# Fitting a minibinder to a Xanthomonas peptidoglycan-binding protein

The surface covered on this Xanthomonas peptidoglycan-binding protein is a helical patch of alanine, leucine, valine and tyrosine, bordered by loops. A 93-residue minibinder lies against it, using its first, second and fifth helices.

Target sequence: DVWNSKADALGSAANYLKQNNWTSAVPWGQEVQLSAGFDYAQADLTIKKTVAEWQRLGVAPRKPIAPALAQQRASVLLPTGYRGPAFLVFDNFRSILRYNNSTAYALAVGLLADGYAGRAGVEQPWPKDDPPLNSTDQITELQQRLTDKGFDVGGIDGVLGAQTRQGIRAFQRIQQLPQDGYASTSLLARLRAA

Starting binder: SESEENKKLIREIIGLLPKYSYKESKQIIILAAAIMFLKDKKKQKKMLKKLLKALKNGDIDLEKLFKELRKEMNEEEKKKADNFEYLFDQFKN

The two are predicted to dock like this:
């Protein structure tokens, strides 16, 4: 249905920019720094804590968060693992995901809104030498190899869902790697060699 | 000011998204986001105008525009462009 697809695309991107970031009081999120002792297994969209709780756990916002937001629920996101930028994301970010179900796209919309408002962009570089997997075939292979090694990924469907990320973390723990759940080129190479 | 002009260009770009497919609209948004990382507001305006012109004409080569954007970037900006290039590549297929 071409018209419904165009309306959905318009509604997700244009509506978010219009409703939330021409003058939004609650932003989509912001880039943060993580302390050396931060538990990377906590960096997942399924784990929600207040801003105050995250700060106590070693999440340092790059700009002060208004005190009124201290009790706002948020998640920590590591889209390219522990070597890449970290973000603290609010429910507005989830609204973008609901329409598009793509973390990369939701981040791009949020970053465009920041640029429009004159806010700084991403400071931490992304790991160029270890990009995320970017095809269904690669994700399916990762899920299959994890399953063959006894790790629960919730199914072999080409979708990096929460169960797949937990399977990745379990493999990372055994490999003595940071448990960041990052489905990367190097992770797949490790699975192939194991 | 140049900041206000660039905001107007962004609003015009967003207003043209209904003319494009879902995948194309995602790529356009990613490219616009990457342009906004240019610290030089004159270069930012230049690239936004190029994107807007391409969208108005309907003759879009988004890969070419991303390559032109990289030519306008300094080394720090190029390091950041890798994440936007990756995001852009996710929607080619």
């Amino acid at each position: 249905d071409v018209w419904n697809s165009k309306a959905d695309a318009l509604g997700s991107a244009a509506n978010y920019l219009k409703q939330n970031n021409w003058t939004s009081a609650v932003p989509w999120g912001q880039e943060v720094q993580l302390s050396a002792g931060f538990d990377y297994a906590q960096a997942d969209l399924t784990i929600k804590k207040t801003v105050a709780e995250w700060q106590r756990l070693g999440v340092a916002p790059r700009k002060p968060i208004a005190p009124a937001l201290a009790q706002q629920r948020a998640s920590v996101l590591l889209p390219t693992g522990y070597r890449g930028p970290a973000f603290l994301v609010f429910d507005n970010f989830r609204s973008i995901l609901r329409y598009n179900n793509s973390t990369a796209y939701a981040l791009a919309v949020g970053l465009l809104a920041d640029g429009y408002a004159g806010r700084a962009g991403v400071e931490q570089p992304w790991p160029k030498d270890d990009p995320p997997l970017n095809s269904t075939d690669q994700i399916t292979e990762l899920q299959q190899r994890l399953t063959d090694k006894g790790f629960d990924v919730g199914g072999i469907d080409g979708v990096l869902g929460a169960q797949t990320r937990q399977g990745i973390r379990a493999f990372q723990r055994i490999q003595q790697l940071p448990q960041d759940g990052y489905a990367s080129t190097s992770l797949l190479a490790r699975l192939r060699a194991a | 000011s140049e900041s206000e002009e660039n905001k107007k260009l962004i609003r015009e770009i967003i207003g043209l998204l209904p003319k494009y497919s879902y995948k194309e609209s995602k790529q356009i948004i990613i490219l616009a986001a990457a342009i906004m990382f240019l610290k030089d507001k004159k270069k930012q305006k230049k690239m936004l105008k190029k994107l807007l012109k391409a969208l108005k004409n309907g003759d879009i080569d988004l890969e070419k525009l991303f390559k032109e954007l990289r030519k306008e970037m300094n080394e720090e900006e190029k390091k950041k462009a890798d994440n936007f290039e990756y995001l852009f590549d996710q929607f080619k297929n």

Every structure and binding effect described here is computed, not measured. Each step makes replacements in the working design, the best binder so far.

## Step 1

Problem: How do K7→R and Y22→R change affinity for the target?

Solution: They probably leave it unchanged, and neither is kept. In helix 1, R7 still lies against target Y116 and adds a hydrogen bond to its backbone. In helix 2, R22 trades tyrosine's contacts with target A9 and N100 for a salt bridge to target D8, possibly an even exchange.

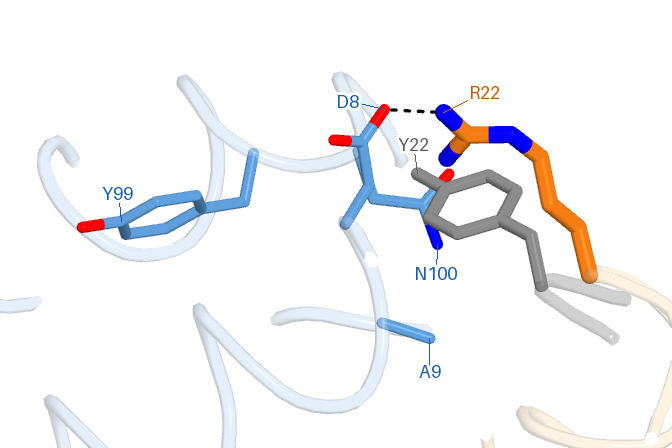
Y22→R near target D8, A9 and N100, with the old side chain gray, the new one orange and target residues blue. In every panel, a dashed line is a polar contact in that particular model; a bond that most other predictions lack is treated as absent in the text.

## Step 2

Problem: After R11→L and Y22→P, does the binder attach better?

Solution: No, it is predicted to attach about as before, so the starting design stays. In helix 1, L11 touches target Y116 but lacks arginine's hydrogen bond to it and contact with target W22. P22 makes no lasting contact, while binder K26 takes over hydrogen bonding to target N100, which may compensate.

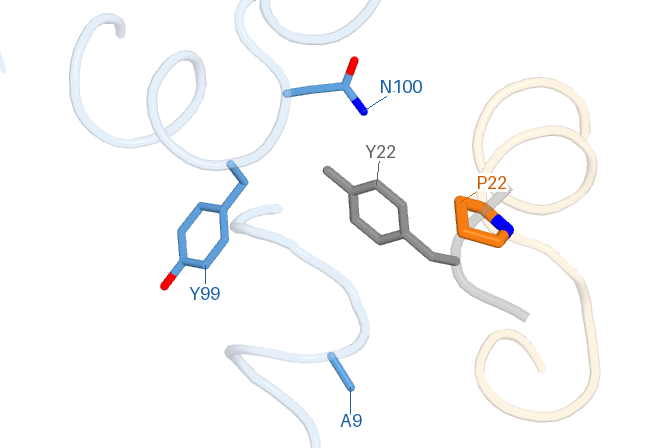
Y22→P beside target A9, Y99 and N100.

## Step 3

Problem: How do A33→E and Y86→M alter recognition of the target?

Solution: Predicted recognition worsens, and the pair is dropped. Beforehand, A33 in helix 2 rests on target L112, and Y86 in helix 5 on target P132. The variant cannot be placed reliably. Burying a charge beside leucine could be costly, but either replacement may be responsible.

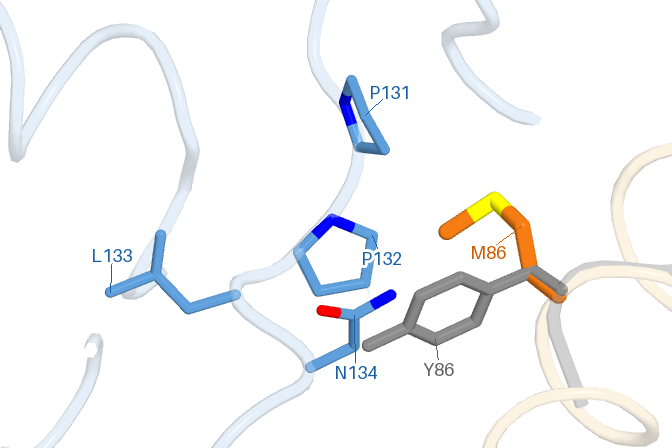
Y86→M, laid onto the earlier design's pose, near target P131, P132 and N134.

## Step 4

Problem: What does F37→L do to affinity?

Solution: It raises predicted affinity greatly, and L37 enters the working design. In helix 2, phenylalanine meets target L111 and G121, whereas leucine meets target A120. Binder I14 gains contact with target L112, and binder N83 a backbone hydrogen bond to target W126, though binder D82 loses its salt bridge to target K128. A smaller hydrophobic side chain beside this loop may let the whole binder settle better.

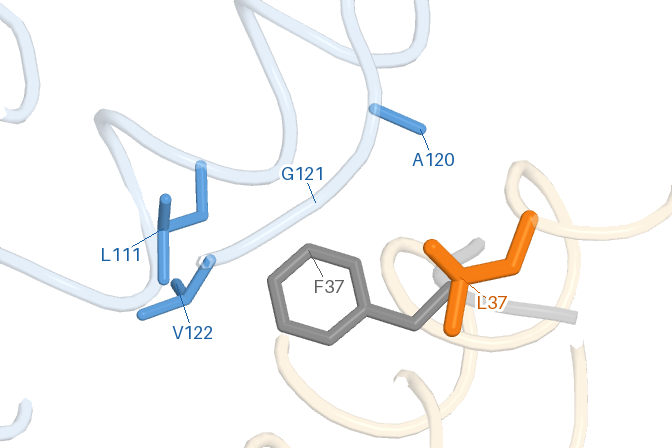
F37→L among target L111, A120, G121 and V122.

## Step 5

Problem: Does the binder attach better with K7→M?

Solution: No, it is predicted to attach far less well, so K7 stays. Methionine keeps lysine's contact with target Y116 and adds target W22. New backbone hydrogen bonds reach target K6, while binder I14 leaves target L112. These contacts do not readily explain the drop. Since arginine is tolerated in step 1, positive charge may matter here.

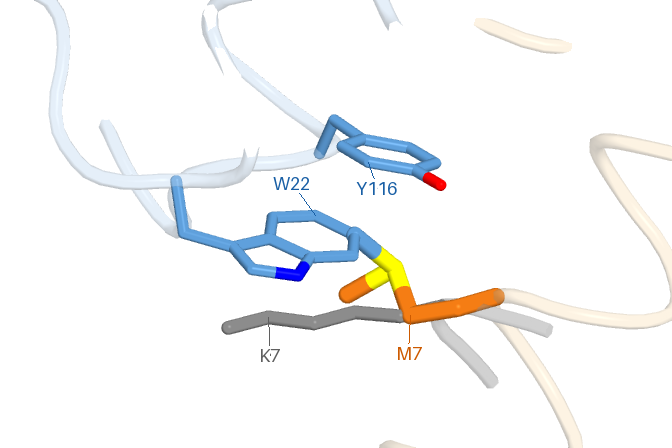
K7→M beside target W22 and Y116.

## Step 6

Problem: How do K26→L and N83→V affect the way the binder recognizes the target?

Solution: Modelled recognition worsens sharply, and neither is kept. In helix 2, L26 touches target Y105 as lysine does. In helix 5, V83 still meets target V122 and W126 but loses asparagine's hydrogen bonds to both. Leaving that loop without its polar partner is a plausible cause, although N83→V is not tested alone.

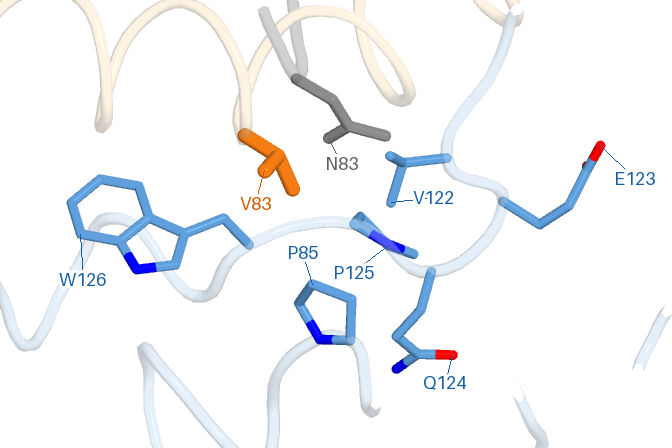
N83→V beside target V122, Q124 and W126.

## Step 7

Problem: How do I14→Y and Q90→I change affinity?

Solution: They lower predicted affinity greatly and are set aside. I14 in helix 1 nestles among target A14, L17 and L112, while Q90 in helix 5 only grazes target P131, P132 and N134. No dependable placement emerges for the variant. Tyrosine may be too bulky for the hydrophobic site, but the two effects cannot be separated.

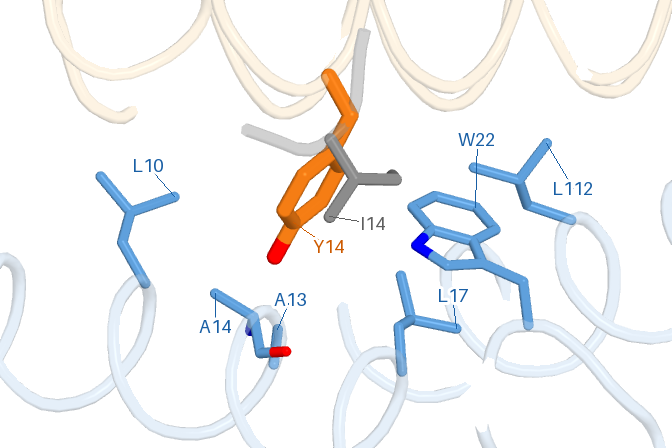
I14→Y among target A14, L17, W22 and L112.

## Step 8

Problem: After D82→E, is attachment better than before?

Solution: No, it is predicted to be weaker, so D82 remains. In helix 5, aspartate just brushes target K128, and the longer glutamate forms a salt bridge with it. That contact does not explain the loss, and shows that an added charge pair need not improve a design.

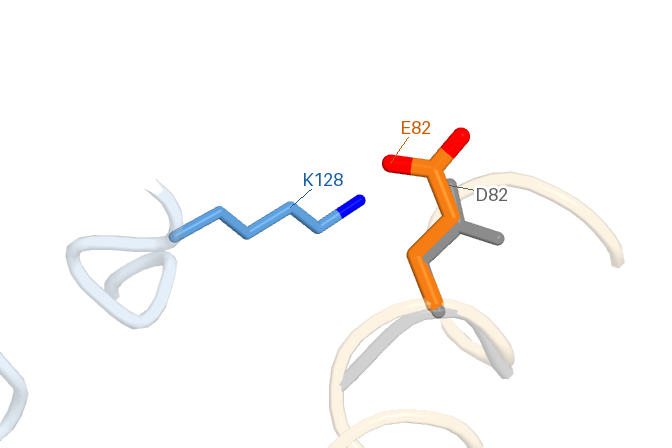
D82→E beside target K128.

## Step 9

Problem: How does A33→R alter recognition?

Solution: Computed recognition becomes far worse, and alanine stays. A33 sits against target L111 and L112. Arginine keeps both contacts, reaches target G115 and hydrogen bonds to the backbone of target L111 and R119, but binder L37 loses target A120. A long, charged side chain probably fits poorly where the helices approach closely, which is consistent with step 3.

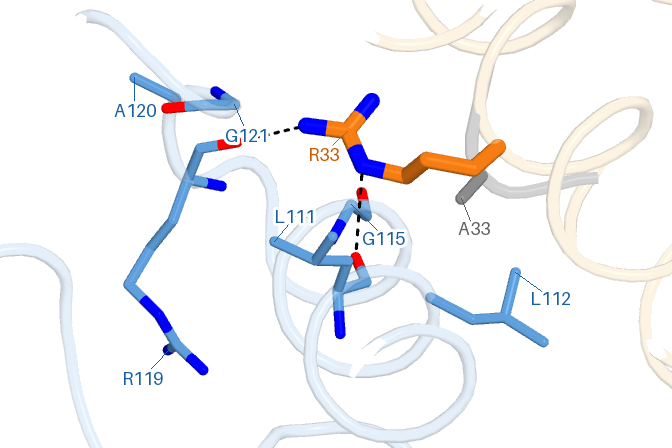
A33→R near target L111, L112, G115 and R119.

## Step 10

Problem: What happens to affinity with A33→P and L37→R?

Solution: It is predicted to fall steeply, and both are discarded. In the working design, A33 touches target L111 and L112, and L37 touches target A120; the variant's position is uncertain. Proline may distort helix 2, and arginine would bring charge to a nonpolar contact.

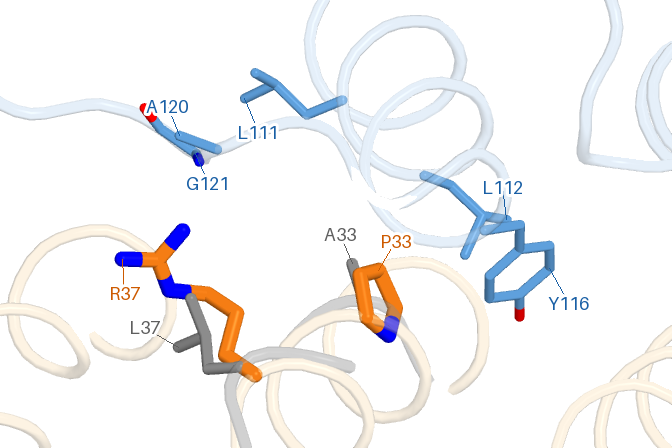
A33→P and L37→R near target L111, L112 and A120.

## Step 11

Problem: Do Y22→K and K26→G make the binder attach better?

Solution: Yes, it is predicted to attach better, and both join the working design. K22 keeps tyrosine's contact with target N100 but not with target Y105, which G26 now only skims. Binder F91 gains contact with that ring, and binder Y86 with target T80. Trimming helix 2 may make room for helix 5, though neither replacement can be credited alone.

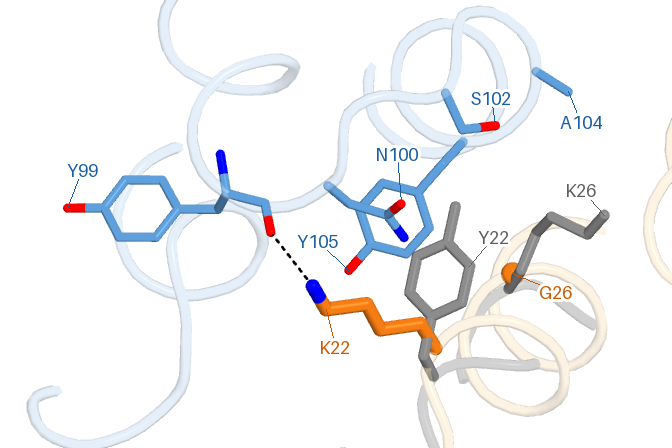
Y22→K and K26→G near target Y99, N100 and Y105.

## Step 12

Problem: How does K22→R affect recognition?

Solution: Predicted recognition is essentially unchanged, so K22 stays. Both long, positive side chains lie against target N100. Together with steps 1 and 2, this suggests a tolerant position.

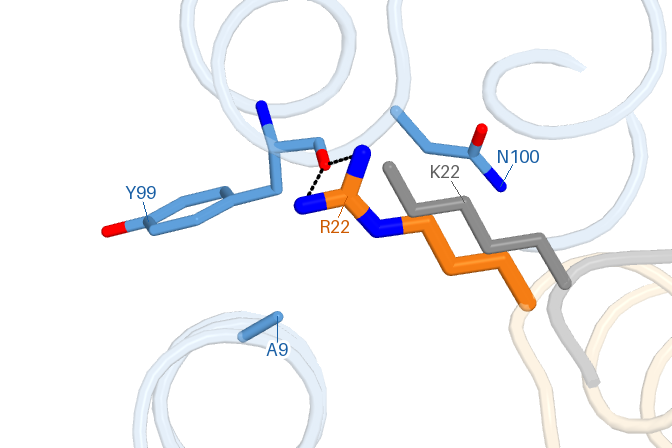
K22→R beside target A9, Y99 and N100.

## Step 13

Problem: How do F84→Y and F91→I change affinity?

Solution: They probably raise it, and both helix 5 replacements are carried forward. Y84 retains contact with target L111 and G121, and I91 with target A104 and Y105. Binder A33 gains target L111, while binder Y86 loses target T80. A subtly better fit is plausible, but the contacts do not reveal which replacement helps.

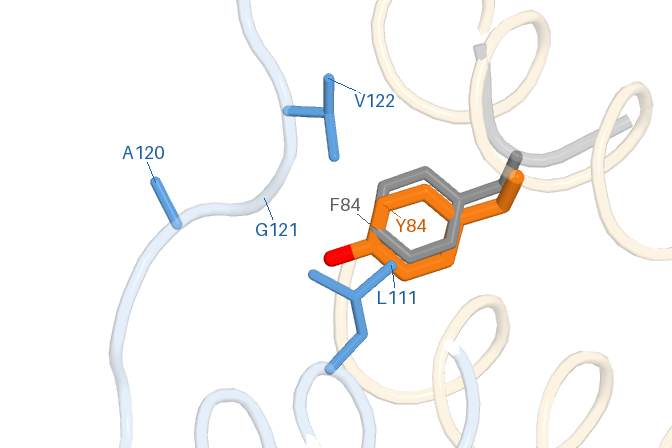
F84→Y beside target L111, A120, G121 and V122.

## Step 14

Problem: With M36→H and L37→Q, does the binder hold the target better?

Solution: No, its predicted hold is far weaker, and neither is kept. In helix 2, position 36 still rests on target G115, and position 37 still grazes target G121. Binder Y84 loses that glycine, although binder D82 regains its salt bridge to target K128. The more polar side chains may suit this largely nonpolar stretch poorly.

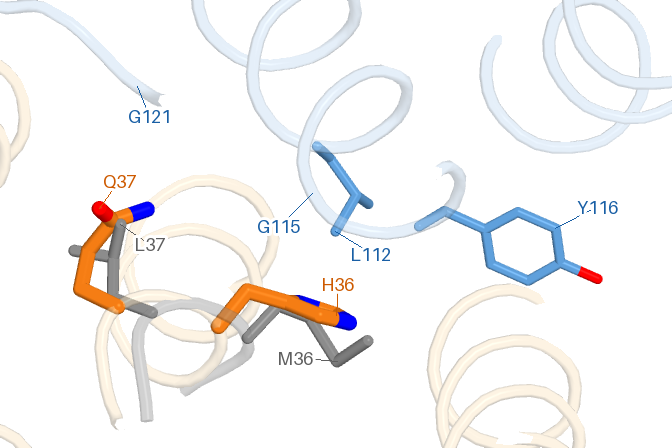
M36→H and L37→Q near target G115, Y116 and G121.

## Step 15

Problem: How do Y84→S and Y86→V alter recognition?

Solution: Modelled recognition worsens greatly, so both tyrosines stay. S84 loses the ring's contacts with target L111 and G121 and finds no stable substitute. V86 still touches target W126 and adds target K128. The space left by the ring at 84 is a likely cost, though valine may contribute.

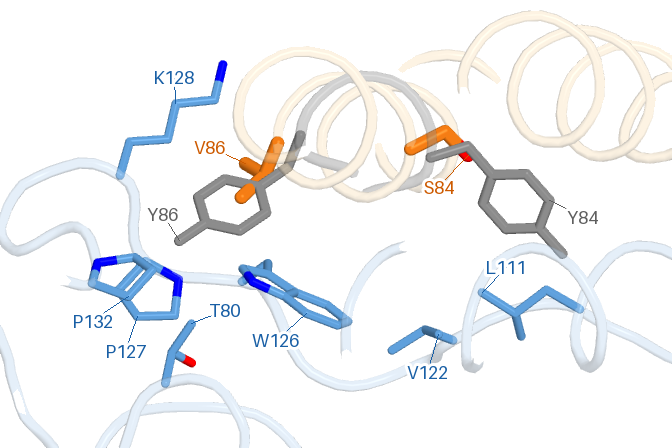
Y84→S and Y86→V near target L111, W126 and K128.

## Step 16

Problem: What does Y84→I do to affinity?

Solution: It lowers predicted affinity sharply, and Y84 is retained. Tyrosine spans target L111 and G121, whereas isoleucine meets target A108, L111 and L112, with the binder in a different pose. Hydrophobicity alone seems insufficient: the flat ring of phenylalanine or tyrosine may be needed to bridge helix and loop.

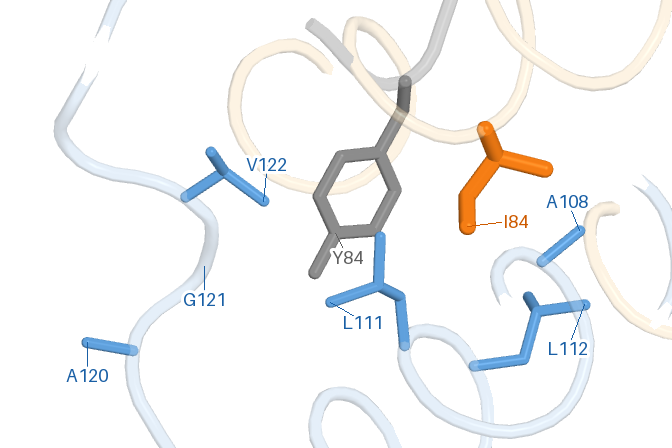
Y84→I among target A108, L111, L112 and G121.

## Step 17

Problem: After I10→R and N83→W, does the binder attach better?

Solution: No, it is predicted to attach far less well, and both are rejected. In helix 1, I10 touches target L112 and Y116; arginine loses the leucine and hydrogen bonds to the tyrosine's backbone. W83 reaches target P85, F87 and L107 and bonds to target T80, but forfeits asparagine's hydrogen bonds to target V122, Q124 and W126. The binder shifts, and its K7 and R11 lose interactions with target Y116. The added bulk may unseat it.

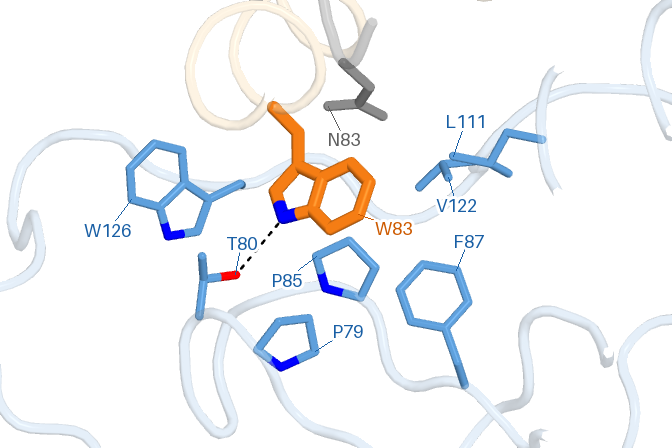
N83→W among target T80, P85, F87, V122 and W126.

## What this target wants from a binder

The best design overall comes from step 13. It carries Y22→K, K26→G, F37→L, F84→Y and F91→I, has a confidently modelled interface, and is predicted to bind far better than the start.

Final binder: SESEENKKLIREIIGLLPKYSKKESGQIIILAAAIMLLKDKKKQKKMLKKLLKALKNGDIDLEKLFKELRKEMNEEEKKKADNYEYLFDQIKN

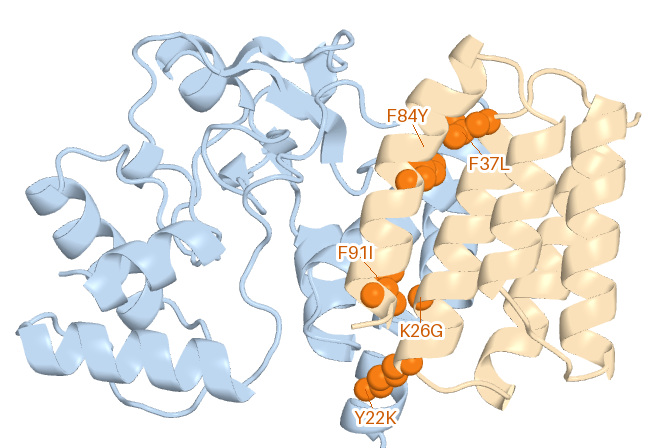
The final complex, with the target pale blue, the binder pale orange and side chains that differ from the start as orange spheres.

The predictions favor a nonpolar core in which binder I10, I14, I29 and A33 surround target L112, with binder I30 and M36 alongside. They favor a small side chain at 33 and leucine over phenylalanine at 37, the clearest single gain. Beside target Y116, binder position 7 appears to prefer a positive charge.

On helix 5, they favor an aromatic ring at 84 and asparagine at 83, which hydrogen bonds to the target loop from V122 to W126. Binder L87 and I91 cover target A104. Isoleucine at 91 and glycine at 26 are each supported only as part of a pair, while position 22 accepts varied side chains.

The predictions argue against bulk or charge at 33 and against removing the ring at 84. Paired replacements also caution against larger residues at 10 and 14 and polar ones at 36 and 37. On this surface, a close fit appears to count for more than an extra salt bridge or hydrogen bond.